User: The target is a bacterial methylated-DNA--protein-cysteine methyltransferase, a DNA repair protein, and the binder is a nanobody.

Target sequence: MSSIFQSIHKLVAKIPPGRVATYGQIAAMLGVPGGARTVGWAMHGLPEGSEVPWHRVVGAGGLVRLPEFEGKAVQVILLRQEDVEVDGRGRIDLERFQWTAE

Starting nanobody: QVQLQESGGGLVQPGGSLRLSCAASGFIFRKAIMSWVRQAPGEGREWVSFIIISIDASYYADSVKGRFTIARDNVKNTLYLLMDSLKSDDTAVYYCAKERNPILFGRNAYWGQGTQVTVSS

In silico complex, binder last:
Amino acid sequence: MSSIFQSIHKLVAKIPPGRVATYGQIAAMLGVPGGARTVGWAMHGLPEGSEVPWHRVVGAGGLVRLPEFEGKAVQVILLRQEDVEVDGRGRIDLERFQWTAE
Amino acid sequence: QVQLQESGGGLVQPGGSLRLSCAASGFIFRKAIMSWVRQAPGEGREWVSFIIISIDASYYADSVKGRFTIARDNVKNTLYLLMDSLKSDDTAVYYCAKERNPILFGRNAYWGQGTQVTVSS
């Protein structure tokens, strides 16, 4: 696992329950070469059994963009358990739920 | 070294019930996301149900909703599928699966060998 992937995982681990961050936001915070795409690859590279809260990372505009039905359903369930509202189209209101890492 | 062994399949009449079991080892069971998947003869695999064990949250395909219940025993590291009101359409080999990376759900899982369920009049 590359050092940039480890840095991405460490940052994602800081997102608190009930908050989300976009792939682009994570990339910007770390100055990641390749931007949001590299963050996506790092998330796909999570070790088995990882405690990293991958479900708190969402697409641009607050969209849940995991592969169809099975993966999307899991992410939505986990987010709603943390009281994050996800609408019928998979959208999250970032004004209410976006992590402000301050 | 993930091991999954299904059992409890068999021949049953329409309207009958069965309980499938999946004995699991080689991973932290209480943290897993686990599934039941079935494959009828000549068909592709169909996801039946999954459970996020850590939060006891489950999802069902529309075709089985209200009839099947996914459950687990964290002491025995065992996943169950309780099947009621069985129909001929439920005839399939039923597989237990353990997800490796939930972002890749369904594409990167460990699978058992399967157990045959046959519903015939």
């Amino acid at each position: 696992m590359s050092s940039i992937f480890q840095s991405i995982h460490k940052l994602v681990a800081k997102i608190p329950p009930g908050r989300v961050a976009t792939y682009g936001q994570i990339a910007a915070m770390l100055g990641v070469p390749g931007g949001a795409r590299t963050v996506g690859w790092a998330m796909h590279g999570l070790p088995e059994g990882s405690e990293v809260p991958w479900h708190r990372v969402v697409g641009a505009g607050g969209l849940v963009r995991l592969p169809e039905f099975e993966g999307k359903a899991v992410q939505v369930i986990l987010l709603r358990q943390e009281d994050v509202e996800v609408d019928g189209r998979g959208r999250i209101d970032l004004e209410r739920f976006q992590w402000t890492a301050e | 070294q993930v091991q999954l062994q299904e059992s409890g399949g068999g021949l049953v009449q329409p309207g009958g019930s069965l309980r499938l079991s999946c004995a699991a080892s080689g991973f932290i069971f209480r943290k897993a996301i686990m599934s039941w998947v079935r494959q009828a003869p000549g068909e592709g695999r169909e996801w039946v149900s999954f459970i996020i064990i850590s939060i006891d949250a489950s999802y069902y395909a529309d075709s089985v909703k209200g009839r099947f219940t996914i459950a687990r025993d964290n002491v025995k590291n065992t996943l169950y599928l309780l099947m009621d009101s069985l129909k001929s359409d439920d005839t399939a080999v039923y597989y237990c699966a353990k997800e490796r990376n939930p972002i890749l759900f369904g594409r990167n899982a460990y699978w058992g060998q399967g157990t045959q369920v046959t519903v015939s009049s």

What is the site like?

Reply: It spans helices and loops, combining hydrophobic target residues such as Trp54, Val74 and Ile77 with acidic ones such as Glu48, Glu51 and Glu70. The nanobody's CDR2 lies along the helix bearing Val74, while CDR3 reaches the target's His44, Glu48 and Trp54. Numbering is sequential along each chain, not by an antibody scheme. All structures and binding outcomes here are computer predictions, not measurements.

User: Take the best design so far as the reference, with mutations always in the nanobody. What does Ile52→Phe do?

Reply: It is expected to reduce affinity. In CDR2, Ile52 rests against the target's Val74, Ile77 and Leu78, whereas the variant cannot be placed reliably. The aromatic ring may fit this patch less well than a branched aliphatic chain.

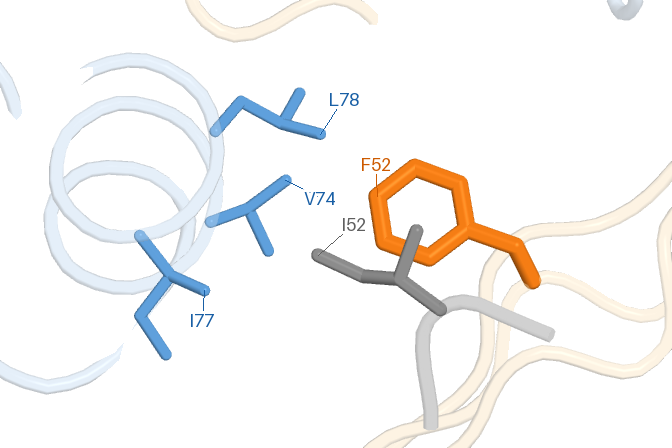
Ile52→Phe, with the old side chain in gray, the new one in orange, and target residues Val74, Ile77 and Leu78 in blue. The close-ups each come from a single predicted structure, whose polar contacts are dashed; the text counts only contacts that most of the models share.

User: What about Lys31→Ala with Ile52→Pro?

Reply: The predicted effect is negative, and the binding geometry is uncertain. The pair removes both CDR1's salt bridge to target Glu51 and the isoleucine on the hydrophobic patch, so either loss could be responsible.

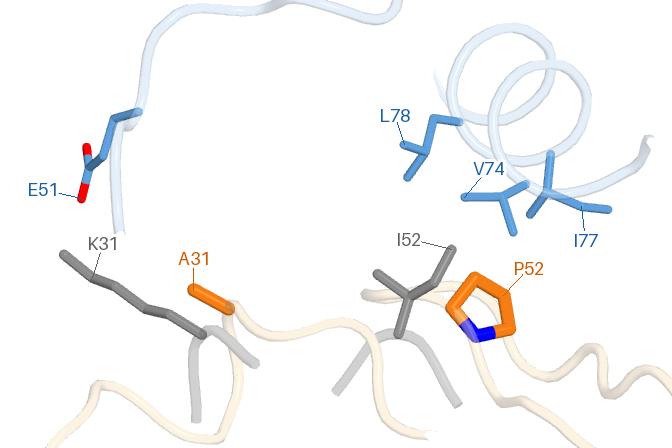
Lys31→Ala and Ile52→Pro with target Glu51, Val74, Ile77 and Leu78.

User: And Ile33→Val in CDR1?

Reply: This variant is predicted to bind more weakly. Ile33 only grazes target Val74, yet valine leaves no dependable model of the complex. So marginal a contact does not explain the result.

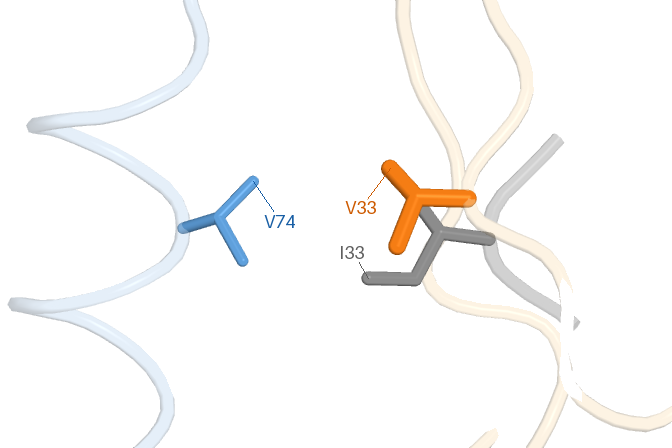
Ile33→Val beside target Val74.

User: How does Phe50→Tyr fare?

Reply: Affinity is expected to fall. Phe50 in CDR2 covers the target's Ala73, Val74 and Ile77. The variant's placement is unresolved, but a hydroxyl could be costly to bury against such nonpolar residues.

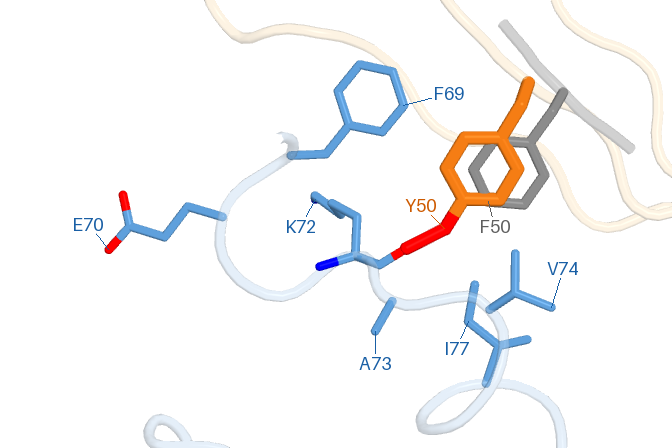
Phe50→Tyr among target residues including Ala73, Val74 and Ile77.

User: And Phe50→Met?

Reply: Weaker binding is predicted here too, with no trustworthy arrangement to inspect. Methionine is hydrophobic but flexible, which suggests that the target surface around Val74 prefers phenylalanine's flat shape as well as its nonpolar character.

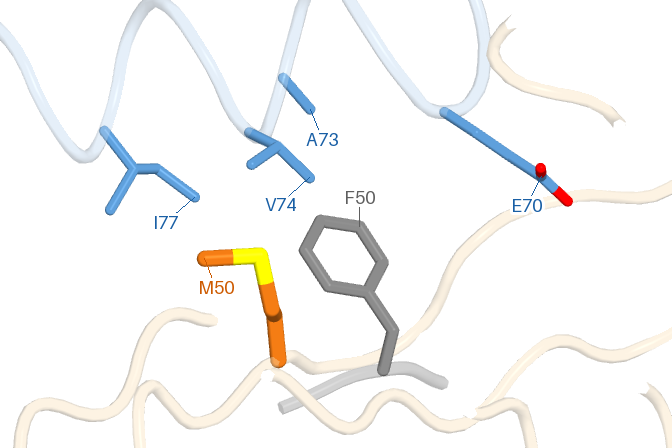
Phe50→Met with target Glu70, Ala73, Val74 and Ile77.

User: What happens when Phe50→Tyr comes with Ile103→Asp?

Reply: The pair has a negative predicted effect, and its contacts cannot be assigned. In the reference, Ile103 of CDR3 nestles among the target's Met43, His44, Trp54 and Leu66. A charge there is plausibly unfavorable, but Tyr50 is a setback by itself, so aspartate's share is unclear.

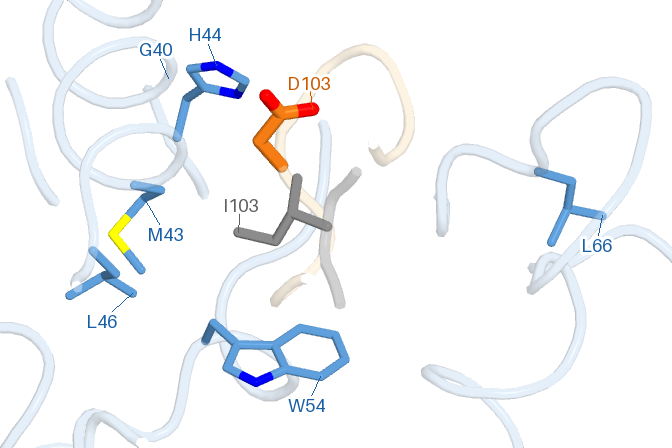
Ile103→Asp among target residues including Met43, His44, Trp54 and Leu66.

User: What does Tyr59→His do?

Reply: It is predicted to bind far more tightly, and this variant becomes the reference. Tyr59 in CDR2 has no consistent target partner, while histidine sits against target Ala73. The smaller ring may suit this spot better, though that contact alone hardly explains so large a gain.

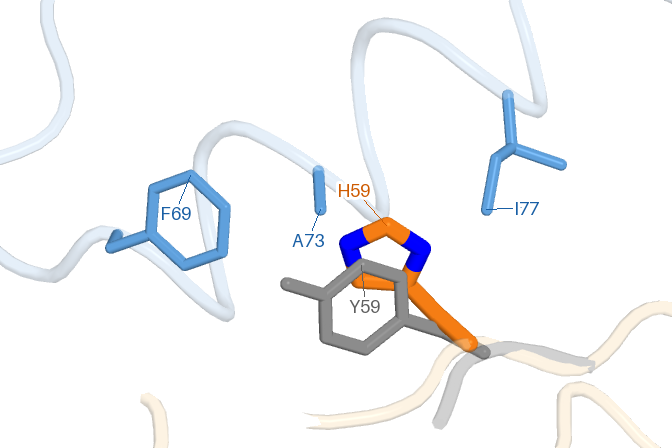
Tyr59→His with target Phe69, Ala73 and Ile77.

User: How about Pro102→Lys?

Reply: The predicted effect is strongly negative. Pro102 lies against target Trp54, and the lysine variant finds no convincing placement. Proline probably both shapes CDR3 and offers the indole a compact nonpolar surface, roles a flexible, charged chain would fill poorly.

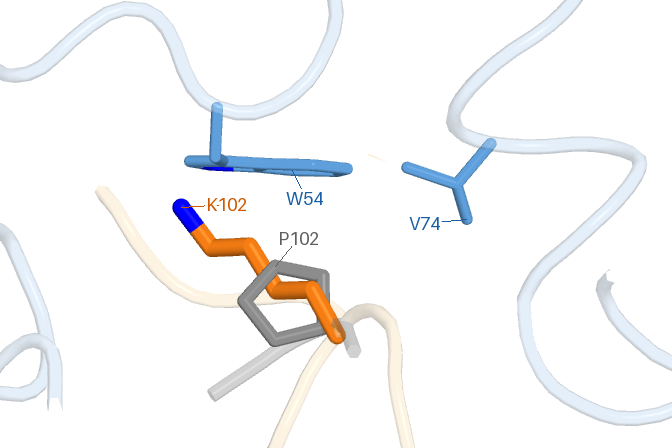
Pro102→Lys with target Trp54 and Val74.

User: And Lys98→Arg in CDR3?

Reply: This mutation is expected to reduce affinity. Arginine keeps lysine's salt bridge to target Glu48 and adds packing against it, so the contacts do not account for the decline.

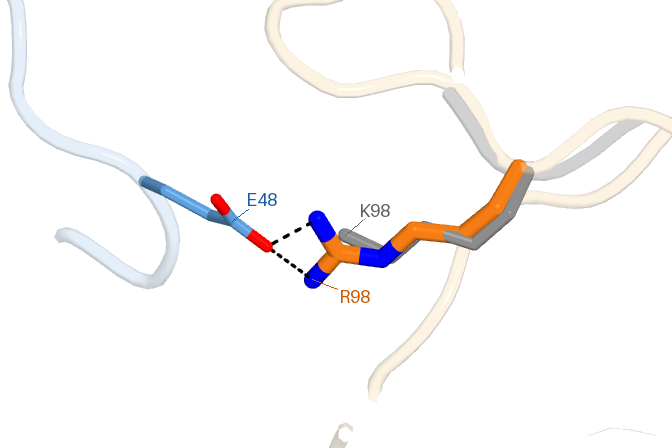
Lys98→Arg beside target Glu48.

User: What about Lys98→Asn with Leu104→Ser?

Reply: Together they are predicted to weaken binding. Asn98 loses the salt bridge to target Glu48, and Ser104 merely brushes target His44, where leucine sits snugly. The nanobody's Pro102 gains contact with target Val74, apparently without compensating. Neither mutation can be singled out.

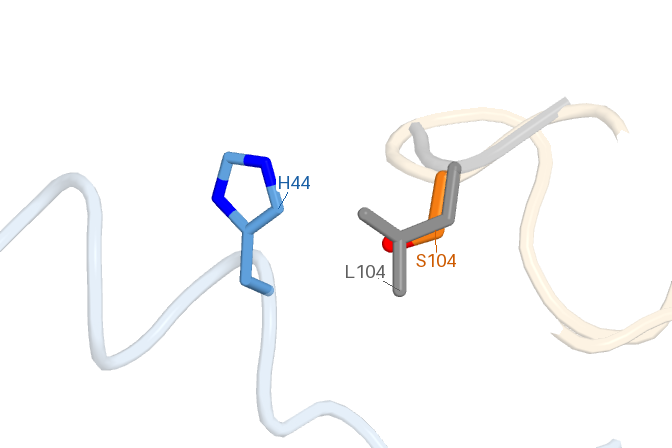
Leu104→Ser beside target His44.

User: How do Arg100→Lys and Ile103→Val fare together?

Reply: They are expected to enhance affinity, and both join His59 in the reference. Lys100 leans on target Glu48 as arginine does. Val103 keeps the target's His44 and Trp54 but leaves Met43, whose backbone gains a hydrogen bond from the nanobody's Asn101. Smaller side chains may let CDR3 settle better, though the credit belongs to the pair.

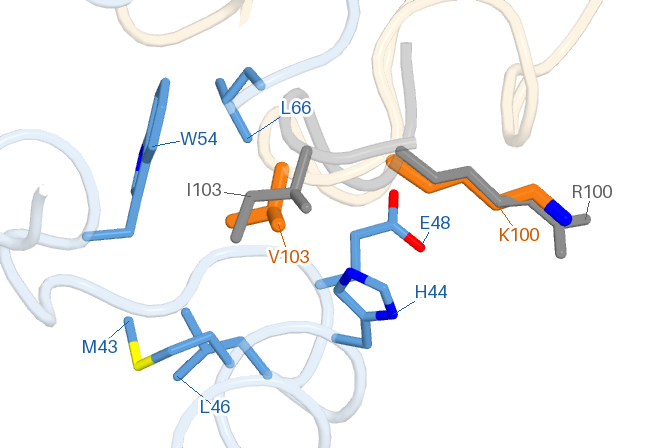
Arg100→Lys and Ile103→Val with target residues including Met43, His44, Glu48 and Trp54.

User: And Ile33→Met with Lys100→Arg?

Reply: Much weaker binding is predicted. Met33 presses on target Val74, which isoleucine only skims, and Arg100 still meets target Glu48. Elsewhere, the nanobody's Ile52 loses target Val74, Phe105 loses target Gly71, and Asn101 loses its bond to target Met43. Methionine may crowd its neighbors, but arginine could also contribute.

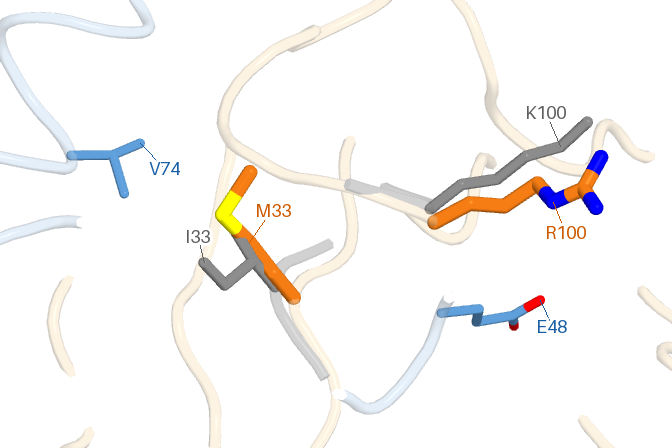
Ile33→Met and Lys100→Arg with target Glu48 and Val74.

User: What does Leu104→Arg do?

Reply: Its predicted effect is positive, so Arg104 is carried forward. Like leucine, it rests on target His44, and the neighboring Val103 gains contact with target Leu66. Arginine's long chain may preserve packing while its charge suits an acidic site, although it shows no salt bridge.

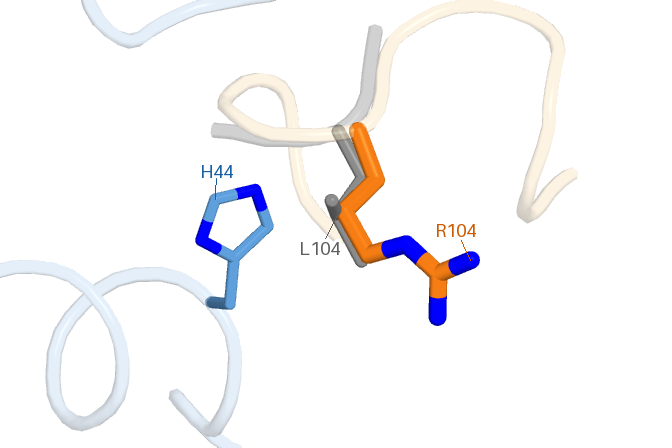
Leu104→Arg beside target His44.

User: How about Ile55→Val in CDR2?

Reply: The variant is predicted to bind more weakly. Both side chains touch target Gln81, so the contacts offer no clear cause. Valine may simply cover less surface.

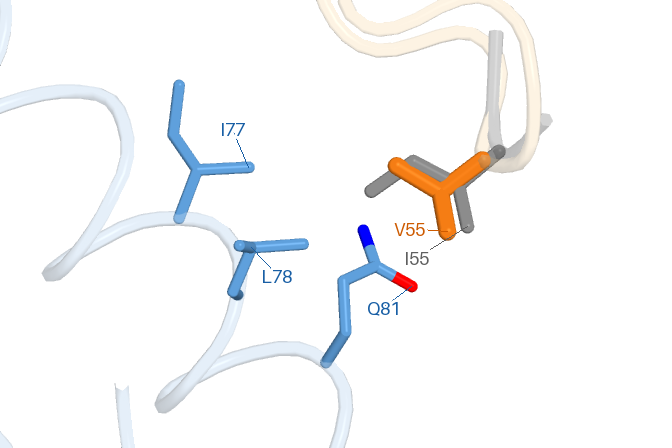
Ile55→Val with target Ile77, Leu78 and Gln81.

User: And His59→Tyr in this reference?

Reply: A large drop in affinity is expected. Tyrosine now contacts target Ala73 just as histidine does, so reaching that residue is not what separates them. Histidine is strongly favored in both backgrounds, for reasons the contacts leave open.

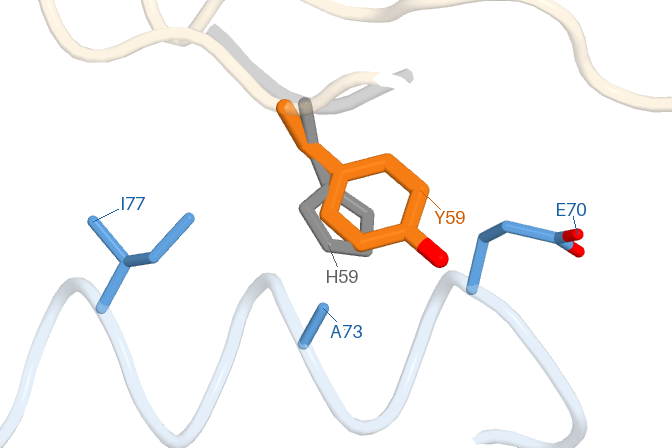
His59→Tyr with target Glu70, Ala73 and Ile77.

User: What happens with Asn101→Leu?

Reply: It is predicted to bind far more weakly. Asn101 hydrogen-bonds to the target backbone at Met43 and His44, and with leucine the complex cannot be modelled with confidence. Leucine is similar in size, but its side chain cannot form these bonds, which likely anchor CDR3.

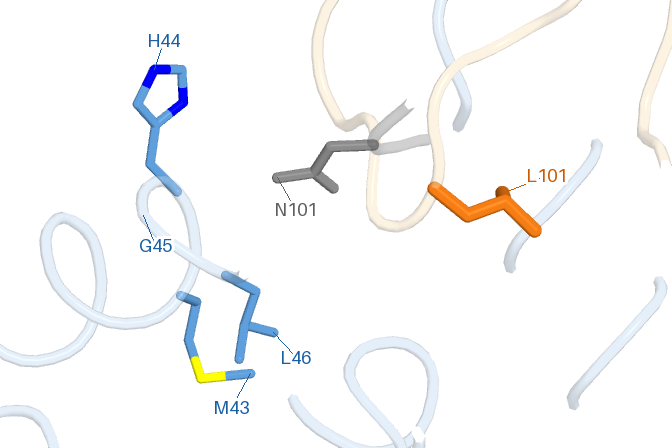
Asn101→Leu with target Met43, His44, Gly45 and Leu46.

User: What about Arg107→Ser in CDR3?

Reply: This is expected to reduce affinity sharply. In the reference, Arg107 lies against the target's Glu68 and Phe69 and forms a salt bridge with Glu68. Serine makes no lasting contact, presumably being too short and uncharged, and the nanobody's Val103 also loses target Leu66.

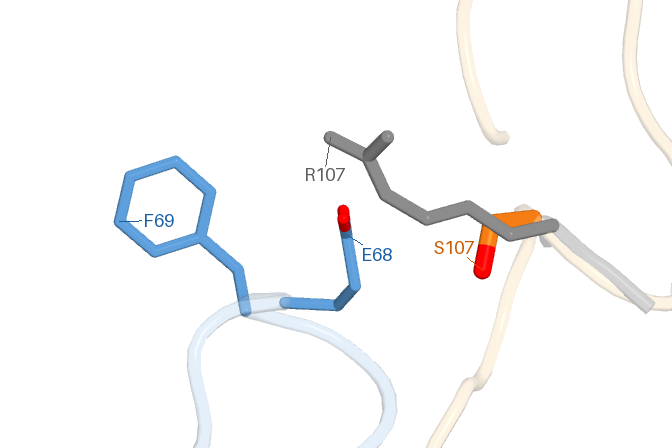
Arg107→Ser with target Glu68 and Phe69.

User: How does Phe105→Tyr fare?

Reply: The predicted effect is large and negative. Phe105 in CDR3 fits against the target's Glu70, Gly71 and Val74, whereas tyrosine meets Glu68 and Glu70. The nanobody's Ile33 gains target Val74, but Lys100 loses target Glu48. The hydroxyl may displace the ring and disturb the loop.

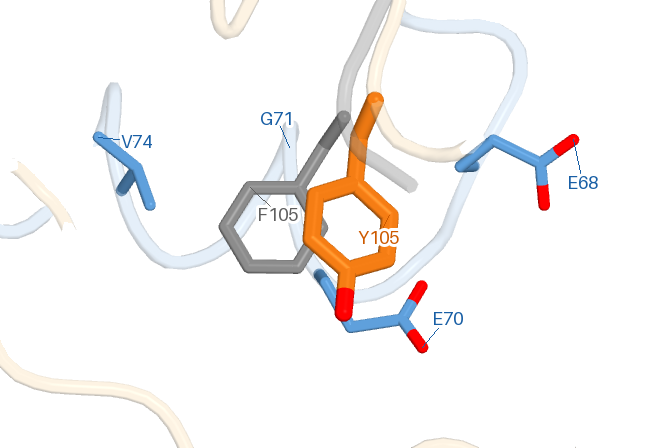
Phe105→Tyr with target Glu68, Glu70, Gly71 and Val74.

User: And Arg107→Ile?

Reply: Binding is predicted to weaken. Isoleucine still touches target Glu68 but gives up the salt bridge and target Phe69. That remaining packing may be why the penalty is milder than with serine.

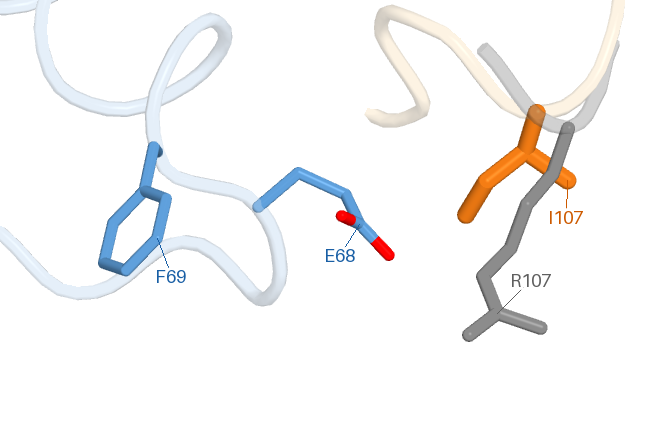
Arg107→Ile with target Glu68 and Phe69.

User: Which design comes out best overall?

Reply: The one carrying Tyr59→His, Arg100→Lys, Ile103→Val and Leu104→Arg. It is predicted to bind far more tightly than the starting nanobody, and its interface is modelled with confidence.

Final sequence: QVQLQESGGGLVQPGGSLRLSCAASGFIFRKAIMSWVRQAPGEGREWVSFIIISIDASHYADSVKGRFTIARDNVKNTLYLLMDSLKSDDTAVYYCAKEKNPVRFGRNAYWGQGTQVTVSS

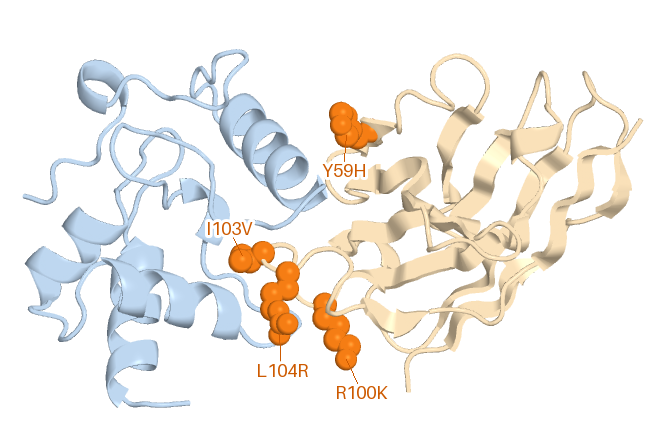
The whole final complex, with the target in pale blue, the nanobody in pale orange and the side chains that differ from the start as orange spheres.

User: What does this target want from a binder?

Reply: The predictions favor closely fitted nonpolar side chains against the target helix around Val74: phenylalanine at nanobody positions 50 and 105, and isoleucine at 52. Nearby, they prefer isoleucine at 33 and 55, and strongly prefer histidine to tyrosine at 59.

Around the target's Met43, His44 and Trp54, they favor a CDR3 with Asn101 for hydrogen bonds to the backbone, Pro102 for compact packing, and a long side chain at 104, where arginine beats leucine. The small hydrophobic Val103 is favored as a pair with Lys100.

The target's acidic residues are best met by positive charges: the nanobody's Lys98 and Lys100 at target Glu48, and Arg107 at target Glu68. The nanobody's Lys31 also pairs with target Glu51, though its own contribution is not isolated.

The predictions argue against adding hydroxyls to the interface phenylalanines, putting lysine at 102 or leucine at 101, and removing the charge at 107. Even conservative swaps such as Lys98→Arg and Ile55→Val are expected to reduce affinity, so shape appears to matter alongside chemical class.